The target was a serine/threonine protein kinase from Cystobacterineae.

Target sequence: MLPMNATRLPSLVLISCLGFGCTASGVSIRPDGGPGPQPCSEKALEAMKILQLRPGDSSSAEIDANQSHQQGITVNDGPVESYLTEDLGPLSPVTRLYGQIWTGGPNVVIRYYEARPPDGETIPICAVARLGRGGLLKKPGPRPGSAVLEFSRTGIYIVDSFR

Starting nanobody (VHH), numbered sequentially along the chain: QVQLQESGGGLEQPGGSLRLSCATSGVILKKYIVGWYRQAPGKQRELVATFTFGDRTIYADFVEGRFTISRDNAKNTVYLQMNGLRPEDTAVYYCHALQFYGSGADSDSYWGQGTQVTVSS

The two are predicted to dock like this:
């Protein structure tokens, strides 16, 4: 689905998505179907430095705020709203995490760009969902652009760039 | 208009104590990330302690329990109680206020003029 609706300039889509499969987020797609490298914004790096959120800092989250506490959840390419279940530095439990899901590669990839603490404003961050060494192991979903994850929860890790 | 004014610095002996104050105006302390940074000569400015969200706080590792940040919302003042002072604590201490808005796309960042803390060797 190309961004044909809403406007001339969709907020997420950038130039030249033809040929190599850009997502609505504008991130390039690797040959294996996963998302390509992406820098963290300067604002995210600044915020994380101020908040002492260092690369490798970790916590846990429920992946889909709308599919709470279930075995086996279905995720789709596109936006995701997750929430922390443990502290991540100054970010308390039930902090909302906003990001994007990619299901097309060997694993599900989730990148988070913003956090909203229950007592504060939305701030920019860079974090990834991870279980173990890689991304999130998946089973095929019911539709293209979907996947089934065995666990509703994931590790959350602060990063300084998306690899 | 936001203004931050530090006071309470001075000369102290190792093991001594100081209490820094940051009087704020134009800042709603509950909405701003407000705290203390320091800068020694030739070094980068580094976090000491800050309020973040609600009543939550962060302390730098080097603080090691010696400093305590507090605030009085009625007086619009943030404090840093510094105990167990060491010569390496010698620096200019700055009050800092930061607020994000526009879903994190923008921020306002304000610094005070600083107050000198000197701990004799």
């Amino acid at each position: 689905m190309l961004p044909m609706n809403a406007t001339r300039l969709p907020s997420l889509v950038l130039i030249s998505c033809l040929g190599f499969g850009c997502t609505a987020s504008g991130v390039s797609i690797r040959p294996d179907g996963g998302p390509g490298p992406q820098p963290c914004s300067e604002k995210a790096l600044e915020a994380m430095k101020i908040l002492q959120l260092r690369p490798g800092d970790s916590s846990s989250a429920e992946i889909d705020a709308n599919q709470s506490h279930q075995q086996g959840i279905t995720v789709n390419d596109g936006p995701v709203e997750s929430y922390l279940t443990e502290d991540l530095g100054p970010l308390s439990p039930v902090t909302r995490l906003y990001g994007q899901i990619w299901t097309g590669g060997p694993n599900v990839v989730i990148r988070y760009y913003e956090a909203r603490p229950p007592d504060g404003e939305t701030i920019p961050i860079c974090a990834v969902a991870r279980l173990g060494r890689g991304g999130l192991l998946k089973k095929p979903g019911p539709r293209p652009g979907s996947a089934v994850l065995e666990f509703s929860r994931t590790g959350i890790y602060i990063v300084d760039s998306f690899r | 208009q936001v203004q931050l004014q530090e006071s309470g610095g001075g000369l102290e002996q190792p093991g001594g104590s100081l209490r820094l104050s940051c009087a704020t105006s134009g800042v709603i302390l509950k909405k701003y990330i407000v705290g203390w940074y320091r800068q020694a000569p030739g070094k980068q400015r580094e976090l000491v302690a800050t309020f973040t969200f609600g009543d939550r706080t962060i302390y730098a590792d080097f603080v090691e329990g010696r400093f305590t940040i507090s605030r009085d919302n009625a007086k619009n003042t943030v404090y840093l109680q510094m105990n167990g002072l060491r010569p390496e604590d010698t620096a200019v201490y700055y009050c800092h206020a930061l607020q994000f808005y526009g879903s994190g796309a923008d921020s306002d960042s304000y610094w005070g003029q600083g107050t000198q803390v000197t701990v004799s060797s």

Nothing here was measured at the bench: every structure and binding outcome is a computed prediction.

## Step 1: H96W

H96, in the binder's CDR3, only grazed I50 on a target helix. The H96W variant was predicted to bind less tightly than the reference, at this point the starting design. It had no reliable pose, so its contacts were unknown. The larger indole ring may have been hard to accommodate.

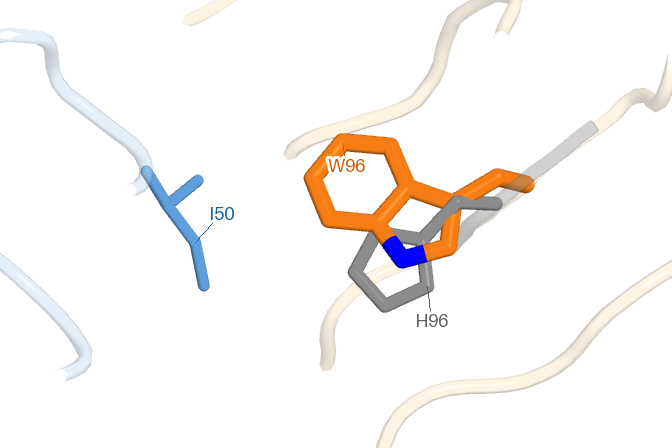
H96W near target I50, with the old side chain gray, the new one orange and target residues blue. Throughout, dashed lines are the polar contacts of just the one model drawn; a bond that most other predictions lack is treated as absent in the text.

## Step 2: G104M

G104 in CDR3 lay in light contact with target K43, T122 and P124. G104M was expected to weaken the complex. The variant could not be placed with confidence, perhaps because a long side chain crowded a spot where glycine had needed almost no room.

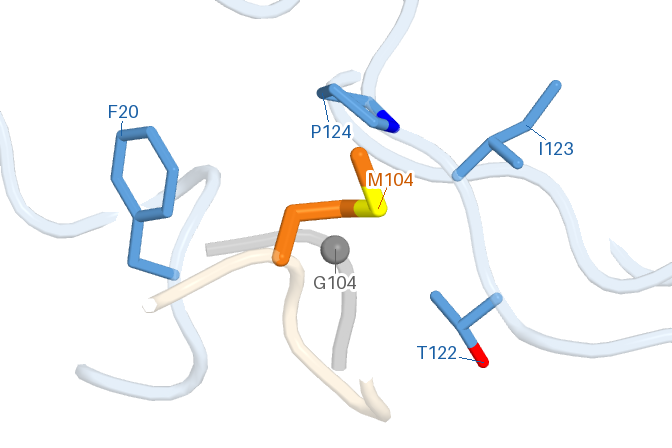
G104M with target T122, I123 and P124.

## Step 3: F100L

F100 in CDR3 packed against the target's helical A47 and its loop residues I123 and P124. When it was changed to leucine, predicted binding declined, and no dependable pose emerged. Leucine is hydrophobic too, but it probably could not span helix and loop as the flat ring had.

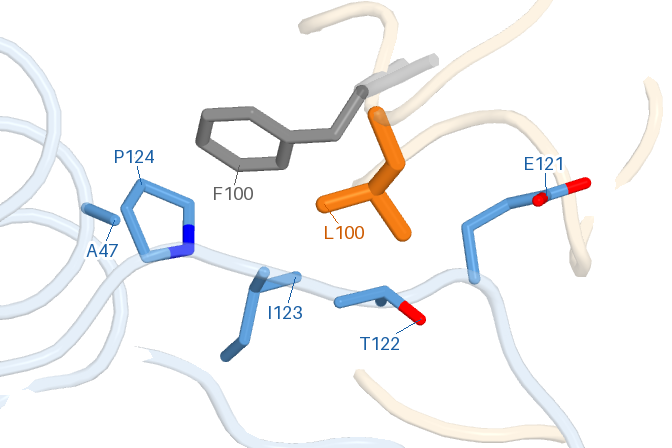
F100L overlaid on the reference pose, with target A47, I123 and P124.

## Step 4: F53E

F53 in CDR2 rested against target L51, L91, P117 and I123. For F53E, computed affinity fell below that of the reference, and the binding position was uncertain. A carboxylate among these nonpolar side chains would likely give up its surrounding water without finding a partner in return.

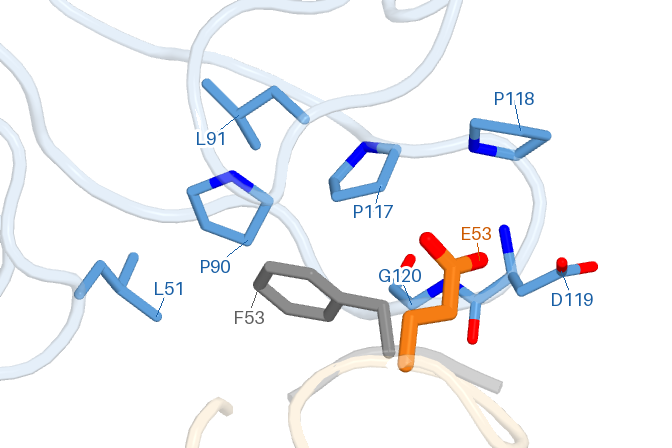
F53E overlaid on the reference pose, with target L51, L91 and P117.

## Step 5: F100I

Isoleucine replaced the binder's F100, the ring lying on target A47, I123 and P124. The predicted outcome was a loss of binding, with no trustworthy pose. Two aliphatic residues had now fared alike here, suggesting that nonpolar character alone was not enough.

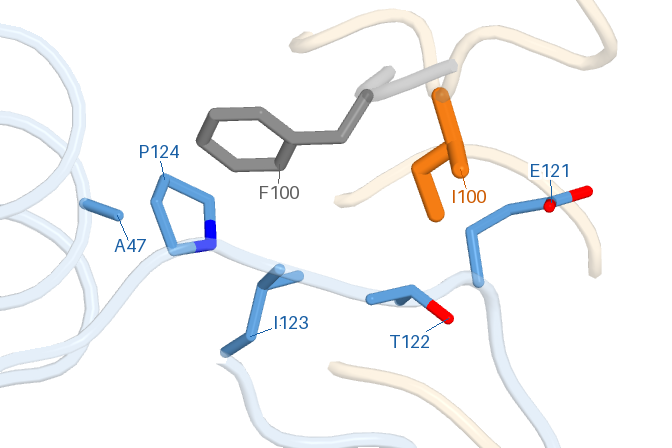
F100I overlaid on the reference pose, with target A47, I123 and P124.

## Step 6: F100H

F100H put an imidazole in place of the phenyl ring that touched target A47, I123 and P124. In the model, the variant looked like a worse binder than the reference, and its placement was unresolved. Histidine is flat but smaller and more polar, probably a poor match for this nonpolar patch.

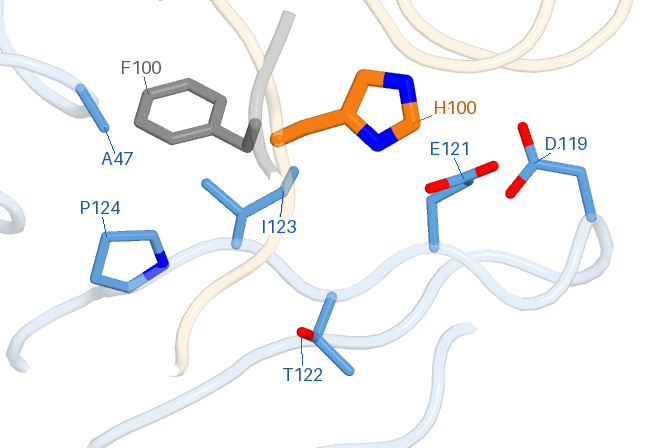
F100H with target A47, I123 and P124.

## Step 7: F53V+L98M

The binder's F53 contacted target L51, L91, P117 and I123, while L98 in CDR3 leaned on target I50. The F53V+L98M variant was predicted to bind less tightly than the reference and gave no reliable pose. Valine may have underfilled the space left by the ring, but its effect could not be separated from the methionine's.

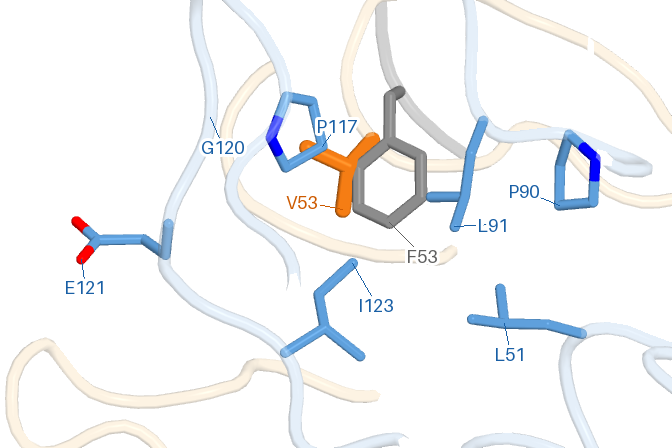
F53V with target L51, L91, P117 and I123.

## Step 8: F53I+S103G

This step altered F53, in the same hydrophobic cluster, along with S103 in CDR3, which brushed target E114 and T122. F53I+S103G was expected to weaken the complex. With no credible pose to inspect, poorer packing by isoleucine and a floppier loop from glycine both remained possible causes.

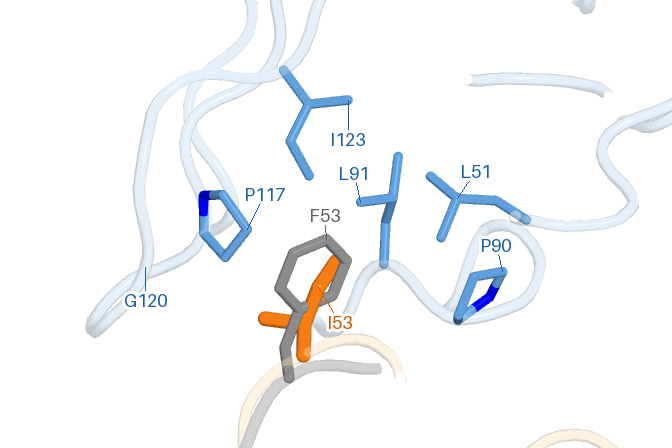
F53I with target L51, L91, P117 and I123.

## Step 9: F100Y+S107D

The binder's F100 sat on target A47, I123 and P124, and S107 in CDR3 hydrogen-bonded to target K43. With F100Y+S107D, predicted binding declined and the pose was uncertain. Tyrosine's hydroxyl may have suited the patch poorly, or aspartate may have disturbed the loop despite the lysine nearby. Neither mutation was tested alone.

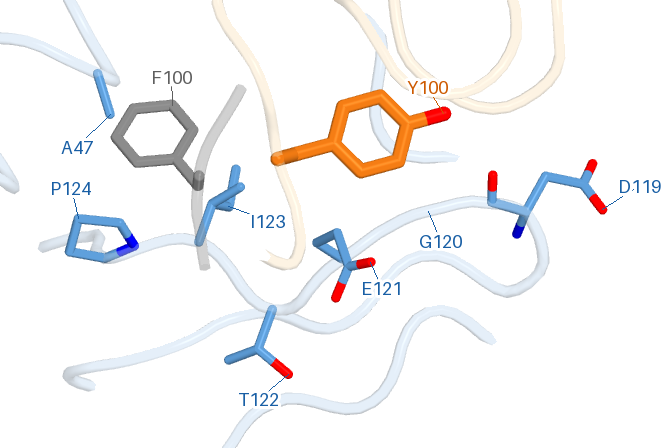
F100Y overlaid on the reference pose, with target A47, I123 and P124.

## Step 10: H96R

Arginine replaced the binder's H96, which had only marginal contact with target I50. Computed affinity dropped relative to the reference, and the variant was not convincingly placed. Tryptophan and arginine are both larger than histidine, so space may have been limited, although so faint a contact explained little.

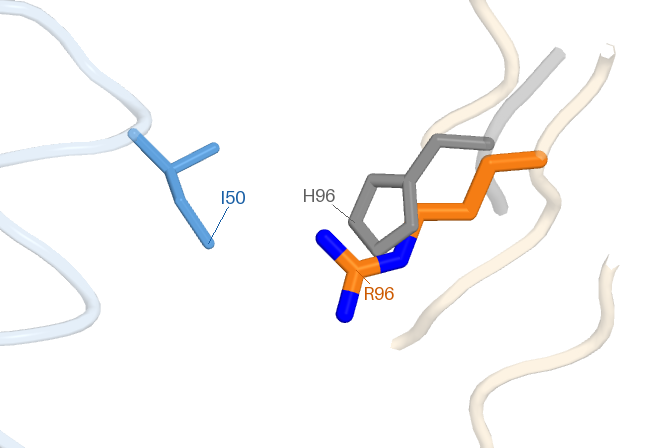
H96R near target I50.

## Step 11: G104Y

G104Y added an aromatic ring where the binder's glycine skimmed target K43, T122 and P124. The predicted outcome was a loss of binding, again without a dependable pose. As with methionine, bulk may have kept CDR3 from settling against the target.

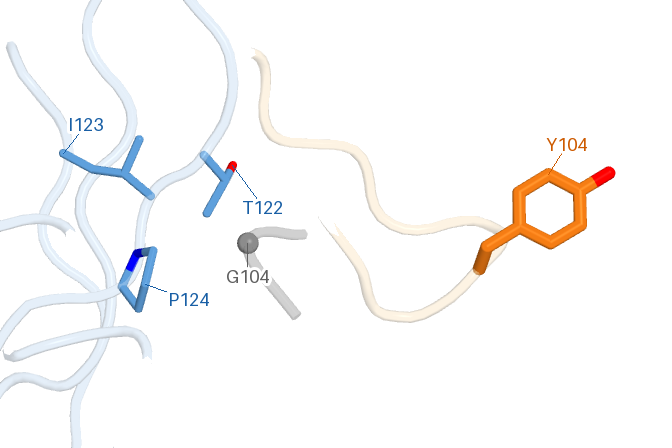
G104Y overlaid on the reference pose, with target T122, I123 and P124.

## Step 12: Q99R

Q99 in CDR3 made only slight contact with E121 in a target loop. In the model, the Q99R variant looked like a better binder than the reference. R99 formed a salt bridge with E121, so the gain probably came from the added reach and a positive charge facing the carboxylate. This variant became the reference.

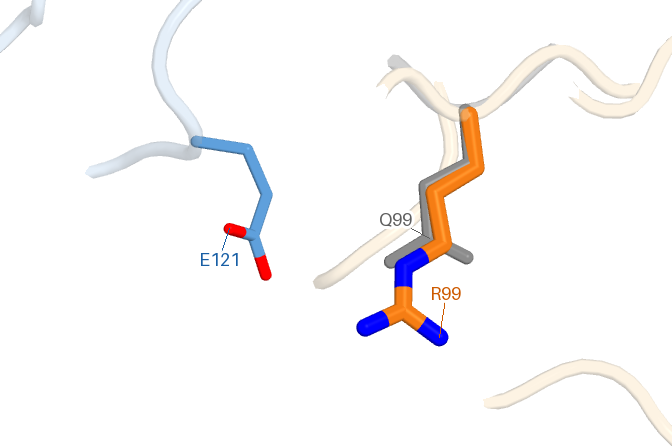
Q99R with target E121, the earlier binder overlaid on the new pose.

## Step 13: F100L

F100L was tried on the reference carrying R99, in which F100 still packed against target A47, I123 and P124. The variant was predicted to bind far less tightly, and it had no reliable pose. The neighbouring salt bridge apparently could not make up for the missing ring.

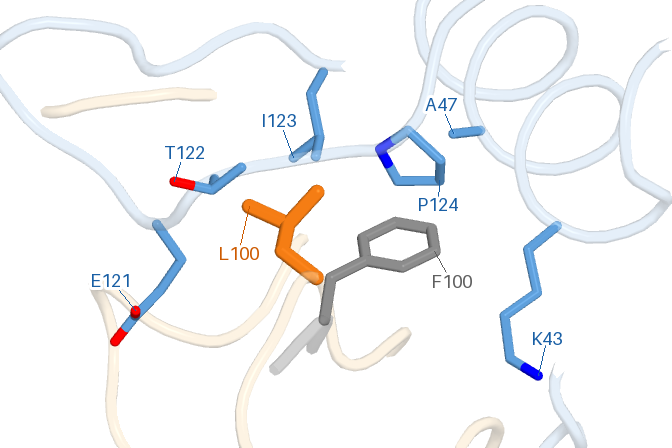
F100L overlaid on the reference pose, with target A47, I123 and P124.

## Step 14: G54S

G54 in CDR2 just reached target D119. G54S was expected to weaken the complex. S54 hydrogen-bonded to D119 through both side chain and backbone, but the adjacent binder residue F53 lost a packing contact with target P90. The new bonds may have come at the price of shifting CDR2, and exposed hydrogen bonds often gain little over those made with water.

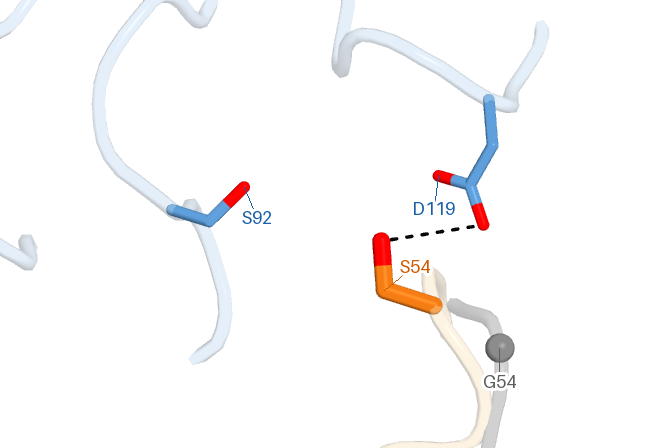
G54S with target S92 and D119.

## Step 15: L98I+S103R

In CDR3, L98 packed against target I50, and S103 lightly touched target E114 and T122. With L98I+S103R, predicted binding improved. I98 kept the I50 contact, while R103 lay against E114, on a target strand, and formed a salt bridge with it. That charge pair was a plausible contributor, though neither mutation was isolated. Both joined Q99R in the reference.

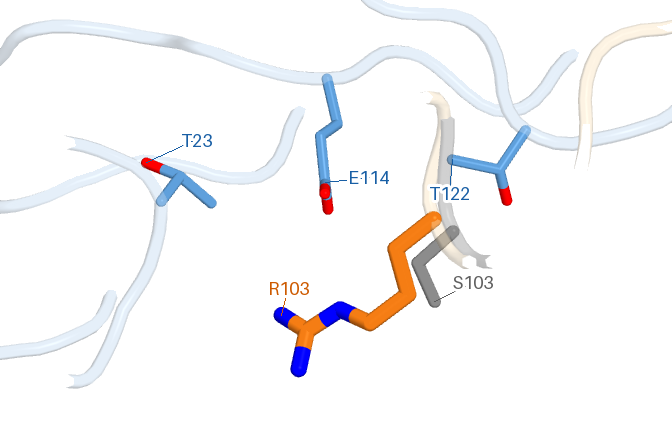
S103R with target E114 and T122.

## Step 16: F100S

F100S swapped the binder ring covering target A47, I123 and P124 for a small polar side chain. Computed affinity fell far below that of the reference, and no trustworthy pose was found. Serine presumably left most of the hydrophobic patch uncovered.

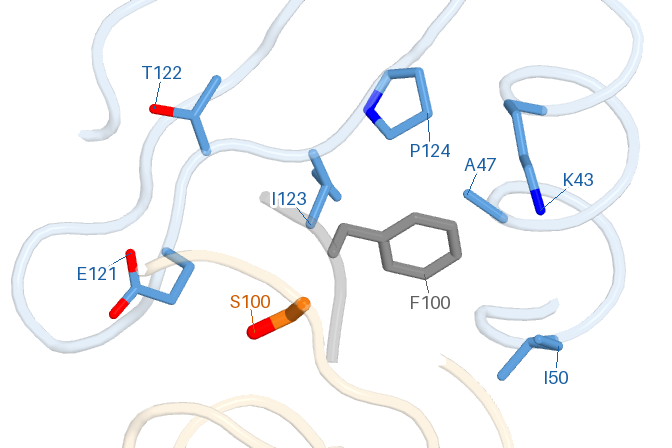
F100S overlaid on the reference pose, with target A47, I123 and P124.

## Step 17: G104S

The binder's G104 was loosely in touch with target K43, T122, I123 and P124. The predicted outcome of G104S was a gain in binding, and the mutation was carried into the reference.

S104 itself only grazed K43, but other contacts shifted. The binder's R103 gained a backbone hydrogen bond to target K43 and packing against Y113, and its F53 gained contact with target G120. Meanwhile, the R103 salt bridge to E114 and the S107 hydrogen bond to K43 were lost. Serine may have favored a different loop shape while avoiding the bulk of methionine or tyrosine, though those were tested on the starting design.

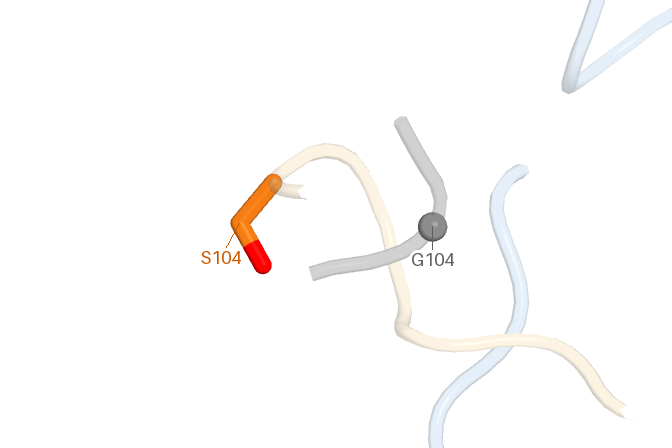
G104S, the earlier binder overlaid on the new pose, with no target residue close enough to be drawn.

## Step 18: K30S+R56K

K30 in CDR1 had no steady contact with the target. R56 in CDR2 formed a salt bridge with target D87, hydrogen-bonded to the backbone of P90 and packed against S92. In the model, K30S+R56K looked neither better nor worse than the reference, which was retained.

K56 kept the D87 salt bridge and rested on P90, but lacked arginine's hydrogen bond and S92 contact. S30 brushed target D119, the binder's K31 gained packing against target E121, and F53 lost its G120 contact. These small gains and losses may have cancelled out.

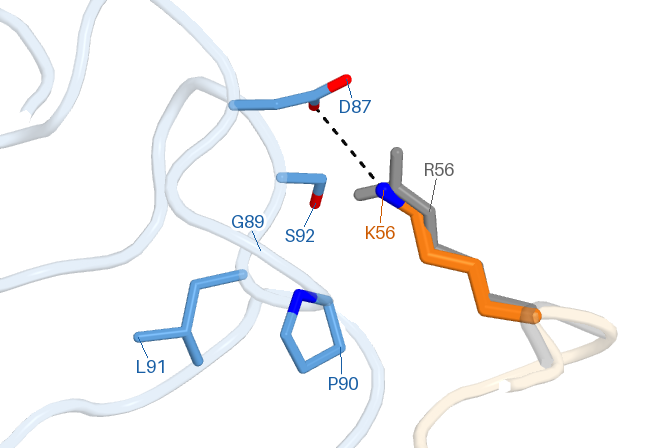
R56K with target D87, P90 and S92.

## The final design

The best design was the reference from step 17, carrying L98I+Q99R+S103R+G104S, all in CDR3. It was predicted to bind far better than the starting nanobody, with moderate confidence in the modelled interface.

Final sequence: QVQLQESGGGLEQPGGSLRLSCATSGVILKKYIVGWYRQAPGKQRELVATFTFGDRTIYADFVEGRFTISRDNAKNTVYLQMNGLRPEDTAVYYCHAIRFYGRSADSDSYWGQGTQVTVSS

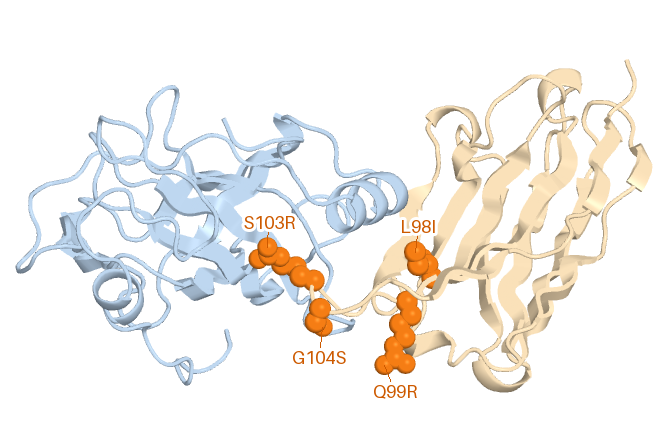
The final complex, with the target pale blue, the binder pale orange and the side chains that differ from the start as orange spheres.

## What this target wants from a binder

The predictions favored a hydrophobic centre built on two binder phenylalanines. F53 covered target L51, P90, L91, P117, G120 and I123, and F100 covered A47, I123 and P124. Every variant that replaced either ring fared worse, although some carried a second mutation. An aliphatic residue at binder position 98 suited target I50. The binder's L47, T52 and I58, never varied, added packing around target L51, Q52 and P90.

Around that centre, the models favored complementary charges. The binder's R99 and K31 paired with target E121, R56 with D87, and D106 with K43, with Q99R the only one of these shown alone to improve predicted binding. Lysine appeared tolerable at position 56 alongside K30S. The binder's R103 ended up packed against target Y113 and E114 with backbone hydrogen bonds to K43 and E114, while its G102 bonded backbone to backbone with target T122.

The predictions argued against larger residues at binder position 96 and bulky ones at 104, where a small serine was preferred. They also favored keeping glycine over serine at 54, where extra hydrogen bonds came with lost packing and weaker predicted binding.